The target is a periplasmic heavy metal sensor from an Acidobacteriota bacterium.

Target sequence: MTTKSWVVAACSLVLVLAQSPDGLAQSRSRWWQSEEVQQELRLSADAVNRIDEIYESEIPILRSGWREFNRLEKAFDALLERDEVSEPEVSHELEHLEAARAELRKSRTLMLFRMHRVLTAEQRQLLDAYNERRRNERRQRDSGTSDHRQRL

Starting binder sequence: QIFSLSSLIFYFFFNNPDMAEAARKIIEKAESSGGGESEEEVSEKLFFLFLFYNDFNPDEFYEFLR

In silico complex, binder last:
Amino acid sequence: MTTKSWVVAACSLVLVLAQSPDGLAQSRSRWWQSEEVQQELRLSADAVNRIDEIYESEIPILRSGWREFNRLEKAFDALLERDEVSEPEVSHELEHLEAARAELRKSRTLMLFRMHRVLTAEQRQLLDAYNERRRNERRQRDSGTSDHRQRL
Amino acid sequence: QIFSLSSLIFYFFFNNPDMAEAARKIIEKAESSGGGESEEEVSEKLFFLFLFYNDFNPDEFYEFLR
């Protein structure tokens, strides 16, 4: 699990991204690990490590909450399909499902809030500008095969 | 089943049309691939969409899934 060269301080984000192993949407979501983002925002190694610690501490909790919500939602659907289910049962299980949803949304929001608080206000603005630039670049590619319209 | 994951759009993505569309495309791609993707793989994609939509780069995540 932690073999463990993953977090080289000063960081080899390029290695992690180039090694995008099997279906890791997880690795593409780690914006603070991108060499380009680090350069654009002038992130210190300390800031990168702090964001990474927040992510690594929260991700197991969020995965567990996601799986639990999915389980409860399936159970709730199955409950509603039964011929002999009472209104108190439905109410109880709906409360359970919504509490799980609320806790998951809270944990996600607080994780993102903590990550943003590592950045200065200027760095947050630079991140927004970077993301807008990347979004515009993708839209140019996504305008079909209009390559000749876009490249000039 | 993969179809049961569609309810996640209702619970998490309803108020964001771009993210709801991204989630629909994830599910539709898995369905059209003839069962090549497991429910767990699709759920993983939806999990990361949920984690990072609206705050950082939903377009980047959508591009990944194309």

Every structure and binding outcome here is a computed prediction, and none has been tested by experiment.

## Round 1

What happens when the starting binder takes Y11F, F52Q, D55E and F56V?

The set is predicted to diminish binding, so the starting design remains the running best. In a different pose, binder position 11 loses the target's E73 and L97, and E55 lacks D55's salt bridge to the target's R108. Binder positions 52 and 56 both leave the target's L112, suggesting that glutamine and valine cover this nonpolar patch less well than phenylalanine.

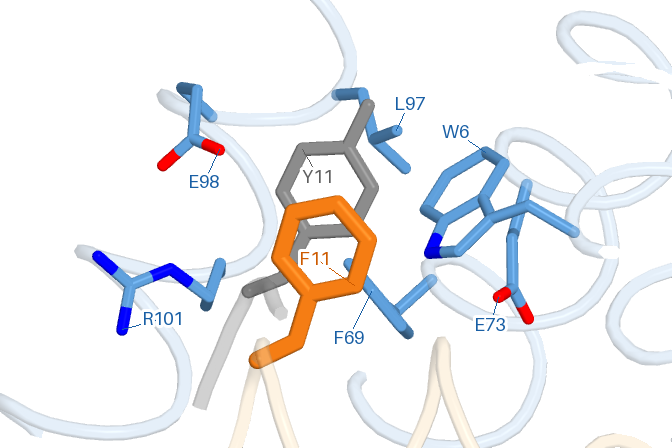
Y11F near the target's F69, E73, L97 and R101, with the old side chain gray, the new one orange and target residues blue. These views use one predicted model apiece and draw its polar contacts as dashes; some don't hold up in repeat predictions, and the text doesn't count them.

## Round 2

How does the binder fare with S43W, F47W, F56L and F61I?

Predicted binding diminishes sharply, and the mutations are dropped. No reliable pose emerges. In the running best, S43 hydrogen-bonds to the target's W66 and N70, while F47, a helical turn away, lies against the target's I59, L62, R63 and W66. Two tryptophans may overcrowd this area.

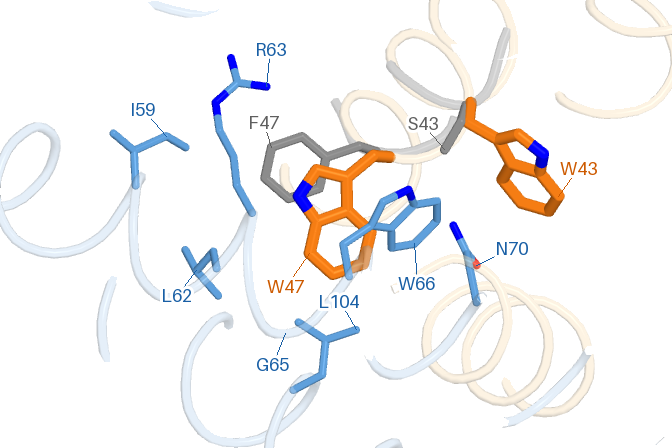
F47W and S43W laid onto the earlier pose, near the target's L62, R63, W66 and N70.

## Round 3

What follows from L46A, L51I, F61L and F64L?

These are predicted to diminish binding and are set aside. The binder's A46 and I51 keep their predecessors' partners, but L64 only grazes the target where F64 rested on its A25 and R28. The pose shifts, and the binder's S43 loses its bond to the target's N70. Smaller side chains may support the interface less well even when their partners stay the same.

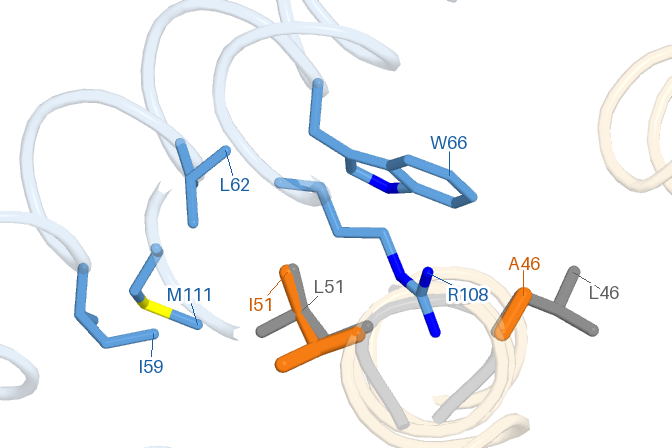
L51I and L46A beside the target's L62, W66 and R108.

## Round 4

What do F48W and E63D do together?

The pair is expected to diminish binding, leaving the running best unchanged. Binder position 48, in the third helix, trades the target's R63 for Y55. The binder's shorter D63 loses E63's salt bridge to the target's R141. As the pose shifts, the binder's first helix also suffers, with L8 leaving the target's W66 and F69.

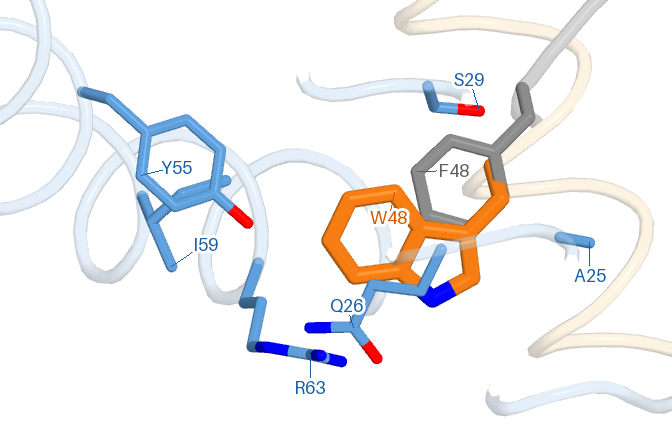
F48W near the target's Q26, Y55 and R63.

## Round 5

Where do Y11R, F48W, Y53W and F56M lead?

They are predicted to diminish binding and are not kept. The binder's R11 holds nothing steadily, whereas Y11 lay against the target's F69, E73, L97 and R101. Arginine may be a poor match for that partly nonpolar site beside another arginine. Neither new tryptophan makes firm contact, and the binder's M56 moves from the target's W31 and L112 to R28.

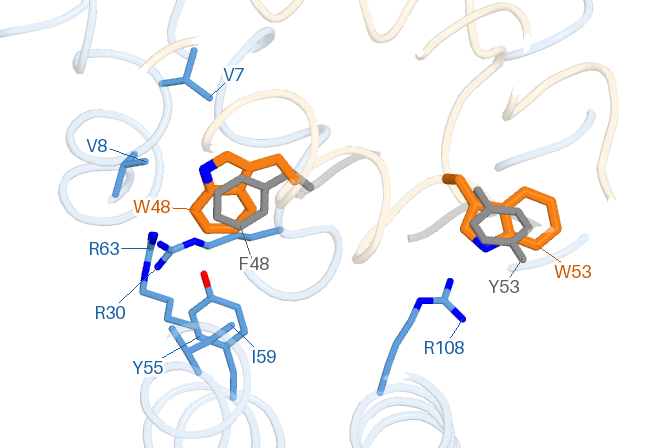
F48W and Y53W with the target's R30, Y55, R63 and R108.

## Round 6

What is the effect of F48L and L51M?

Modelled binding diminishes, so the running best stands. The binder's M51 keeps the target's L62 and adds M111, but L48 loses the packing F48 had on the target's Q26 and R63. The binder's F56 also slips off the target's L112. A contact gained in one place can come with losses elsewhere.

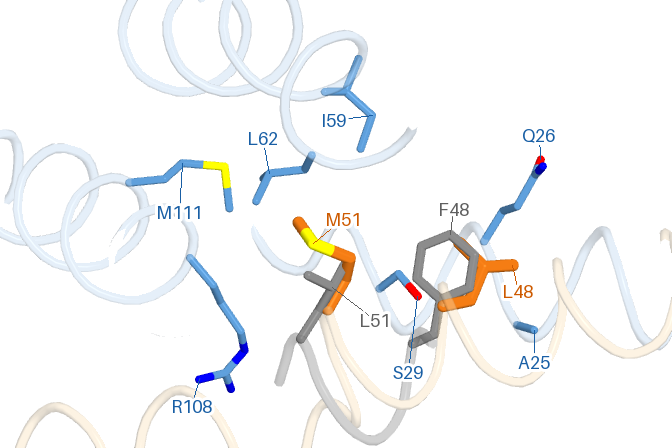
L51M and F48L near the target's Q26, L62 and M111.

## Round 7

How do L8T, F50H, E60A and F64V turn out?

The combination is predicted to diminish binding and is discarded. The binder's T8 gains a hydrogen bond to the target's N70 but gives up F69. The binder's H50 stays on the target's W66 and L104 while losing F50's packing on R105 and R108. Smaller, more polar groups probably cover these rings and long side chains less effectively.

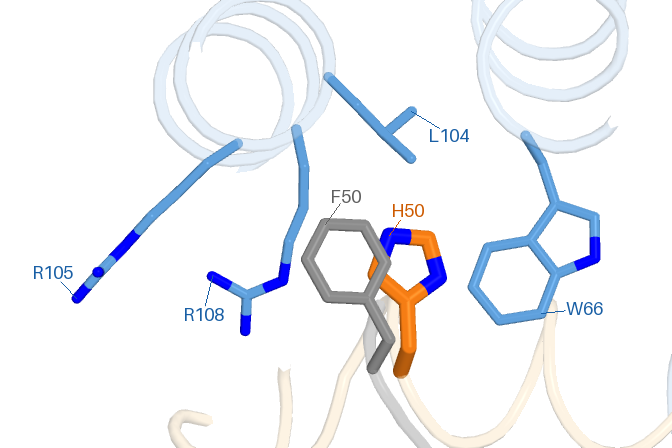
F50H among the target's W66, L104, R105 and R108.

## Round 8

What comes of Q1E, F50Q, E60D and F64W?

A large drop in binding is predicted, and none is retained. The variant cannot be placed with confidence. The binder's Q1 and E60 were only marginally in contact, so suspicion falls more on swapping the well-packed F50 ring for a polar amide, or on enlarging F64.

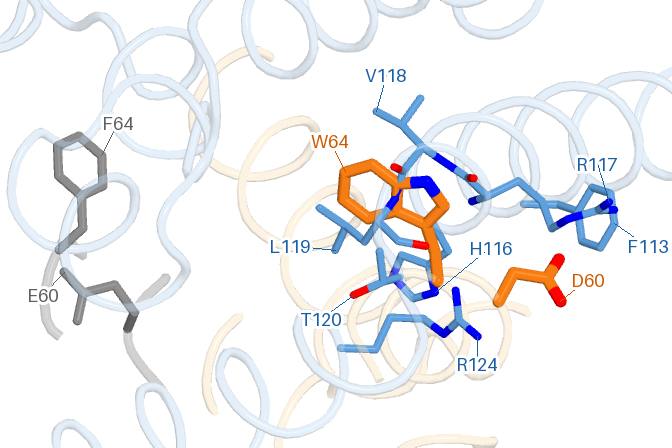
F64W and E60D laid onto the earlier pose, with the target's F113, H116, R117 and R124.

## Round 9

How does the design respond to F48M, D55A, F56N and E63L?

Binding is predicted to diminish, and the starting design stays ahead. The pose changes, leaving binder positions 55, 56 and 63 without stable partners. Alanine and leucine cannot replace the salt bridges to the target's R108 and R141, and asparagine lacks the ring that met its W31 and L112.

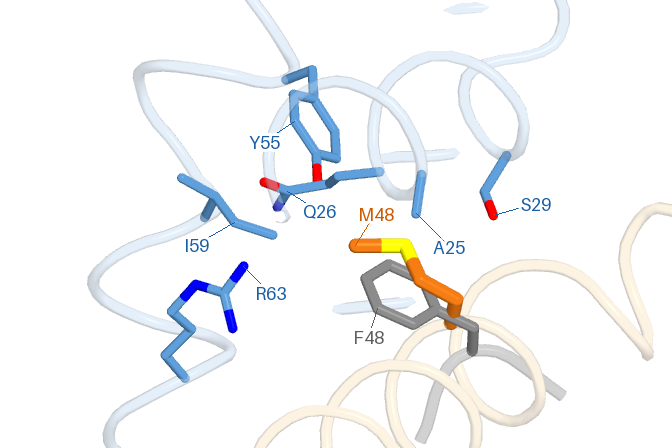
F48M near the target's Q26, Y55 and R63.

## Round 10

What results from F12W and E60Q?

These two are predicted to diminish binding and go no further. In the binder's first helix, F12 nestles among the target's W66, F69, R101, L104 and R105, but W12 keeps only R101. Its neighbours L8 and Y11 lose the target's F69 too. Since the binder's E60 had little contact to lose, an oversized ring is the likelier cause.

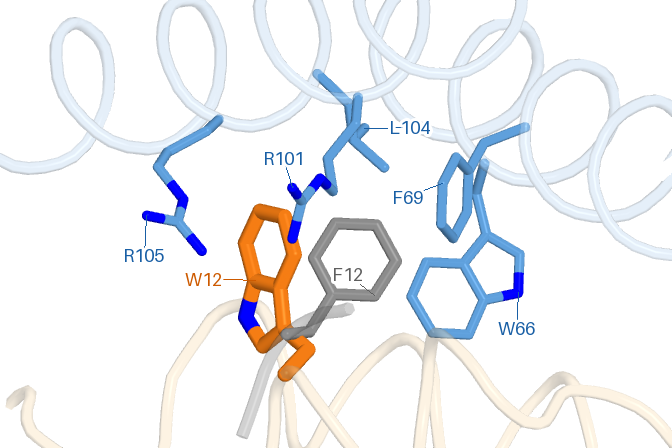
F12W with the target's W66, F69, R101, L104 and R105.

## Round 11

What happens with Y11F and F52P?

The prediction is diminished binding, so both are left behind. In a different pose, the binder's F11 has no lasting contact, and P52 meets the target's W31, W32 and Y55 but loses M111 and L112. Proline lacks a backbone NH and may distort the third helix, although the missing Y11 hydroxyl could also matter.

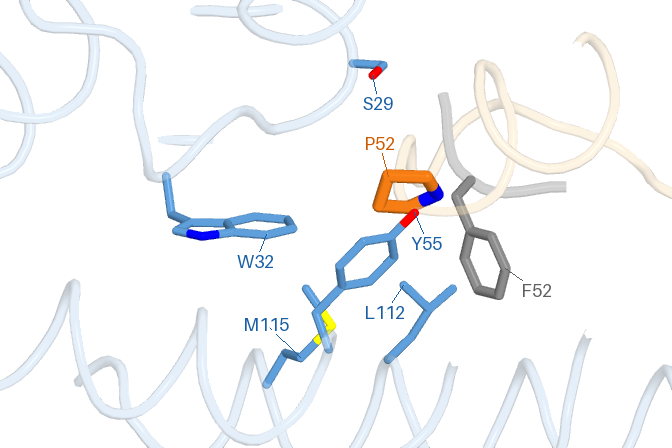
F52P, with the old binder laid onto the new pose, near the target's W32, Y55 and L112.

## Round 12

What do Y11N, F47Y, F48D and F56L bring?

They are predicted to diminish binding greatly, and the running best holds. No dependable pose is found. All four binder positions had packed aromatic rings against the target. Removing three rings and adding a hydroxyl to the fourth plausibly strips away too much nonpolar contact.

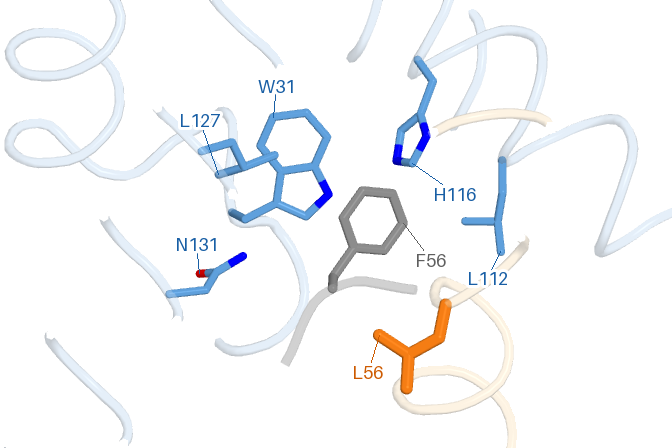
F56L laid onto the earlier pose, near the target's W31, L112 and L127.

## Round 13

How do E44D, F47Y, F48L and F50Y play out?

Expected binding falls steeply, and the set is rejected. With the pose uncertain, only the old contacts offer clues. Shortening the binder's E44 may strain its salt bridge to the target's R63. The new tyrosines could put hydroxyls near the target's L62 and L104, where burial without a hydrogen-bond partner would be costly.

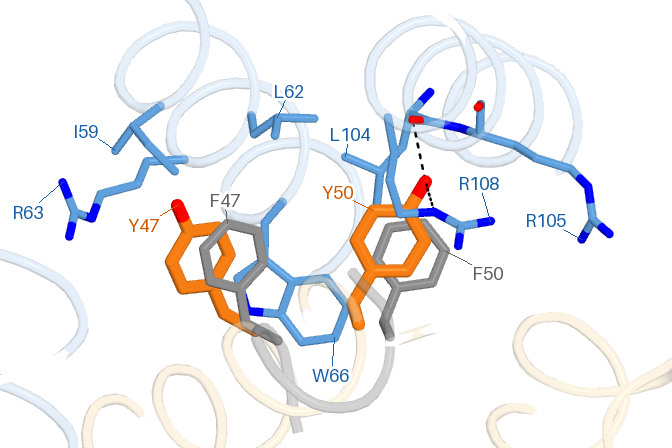
F47Y and F50Y beside the target's L62, W66, L104 and R108.

## Round 14

What is the result of E44K, F47G, F48L and E63Q?

Together they are predicted to diminish binding severely, so nothing carries forward. The model settles on no trustworthy pose. The binder's K44 puts a positive charge where glutamate paired with the target's R63, and G47 both removes a packed ring and tends to loosen a helix. Either could contribute.

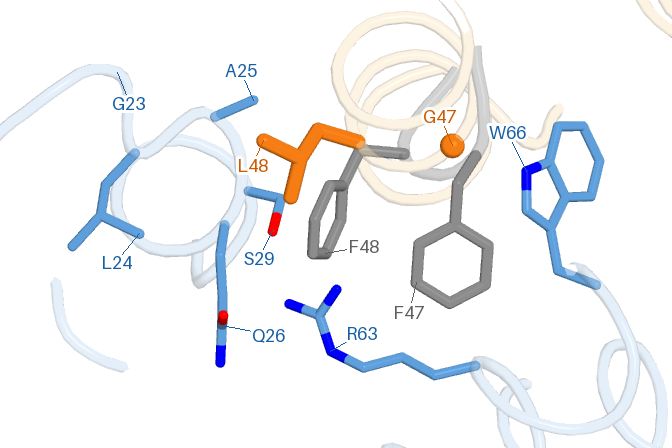
F47G and F48L laid onto the earlier pose, near the target's Q26, R63 and W66.

## Round 15

What follows when the binder takes F52Y and F64Y?

Predicted binding is about unchanged, and the starting design remains the running best. In a shifted pose, the binder's Y52 leaves the target's Y55, M111 and L112 for R28, while Y64 moves to the target's R105. The binder's F61 picks up the target's T109, but F47 and L51 lose contacts. The contacts do not readily explain the tie.

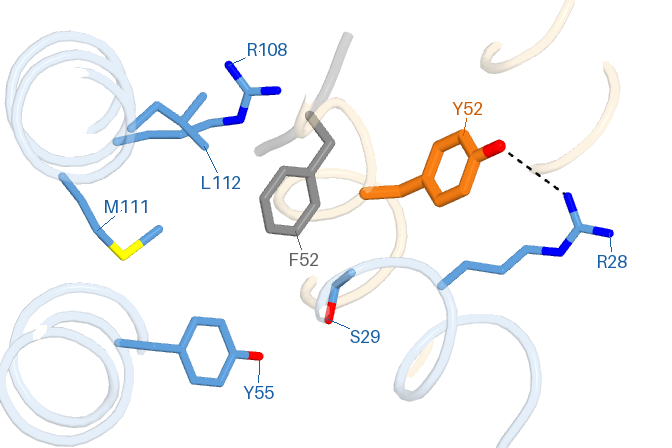
F52Y with the target's R28, Y55, M111 and L112.

## Round 16

What do S4R and F14K do?

The pair is predicted to boost binding and becomes the running best. In the first helix, the binder's S4 only brushed the target's E73 and K74, whereas the longer R4 packs against K74, with the acidic D77 nearby. Binder position 14 has no steady contact before or after, so any effect there is probably indirect. The shifted pose also pairs the binder's E40 with the target's R67 and brings the binder's F52 onto the target's W31. Neither mutation can be credited alone.

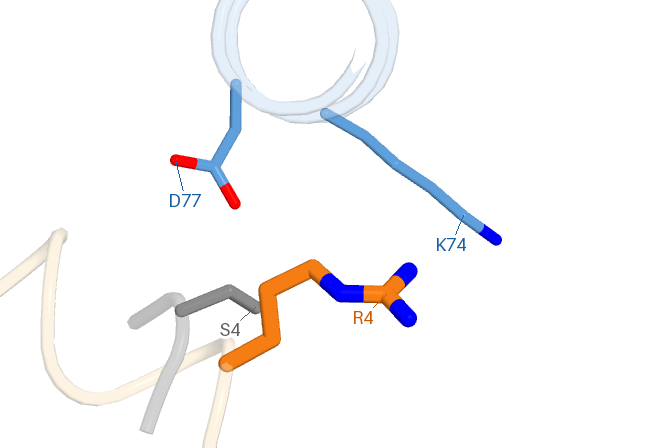
S4R beside the target's K74 and D77.

## Round 17

What happens when N15D, N57D, D59E and E60I are added to the running best?

This set is predicted to boost binding further, and all four are kept. None of these binder positions had a steady contact in the running best. Now the loop residue D57 forms salt bridges with the target's R135 and R138 and a backbone hydrogen bond with its N131. In the fourth helix, the binder's E59 packs on the target's R138, and I60 on its N131 and R134. The binder's D15 stays unengaged, and its E40 salt bridge is lost. Acidic groups likely suit this arginine-rich stretch, while isoleucine can rest on an arginine's nonpolar stem.

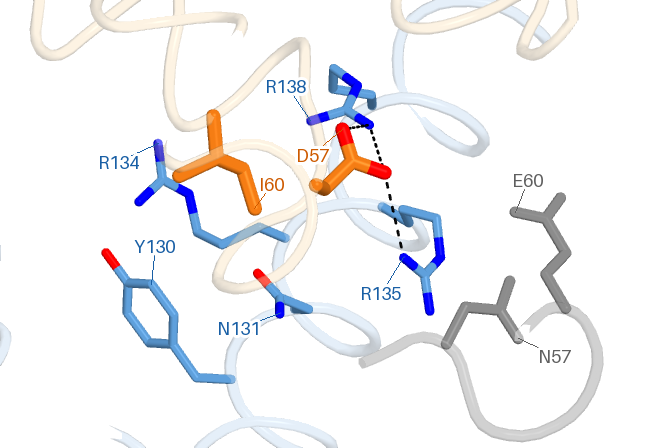
N57D and E60I, with the old binder laid onto the new pose, near the target's N131, R134, R135 and R138.

## What the predictions favor

The best design overall carries S4R, F14K, N15D, N57D, D59E and E60I, and is predicted to bind far better than the start.

Final binder sequence: QIFRLSSLIFYFFKDNPDMAEAARKIIEKAESSGGGESEEEVSEKLFFLFLFYNDFDPEIFYEFLR

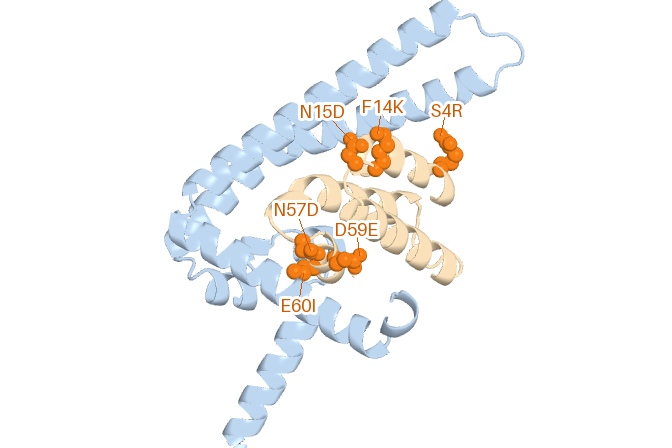
The final complex, with the target pale blue, the binder pale orange and side chains that differ from the start as orange spheres.

The predictions favor keeping an aromatic and nonpolar core. The binder's L8, Y11, F12, L46, F47, F50 and L51 cover the target surface around L62, W66, F69 and L104. The binder's F48, F52 and F56 extend that cover across the target's Y55, W31, M111, L112 and L127.

Around this core, they favor complementary charges. In the final model, the binder's R4 pairs with the target's D77, and the binder's acidic E44, D57 and E63 pair with the target's R63, R135 and R138, and R134, respectively. The binder's small S7 and S43 supply hydrogen bonds to the target's E73 and W66, and its I60 adds nonpolar packing beside the target's R134.

The predictions argue against shrinking the core rings, making them strongly polar, enlarging them to tryptophan or removing acids that face arginines. Every variant that changes the binder's F47 loses a reliable pose, though no mutation is tested alone. Both predicted gains come from leaving the core intact and changing positions that had little or no contact with the target.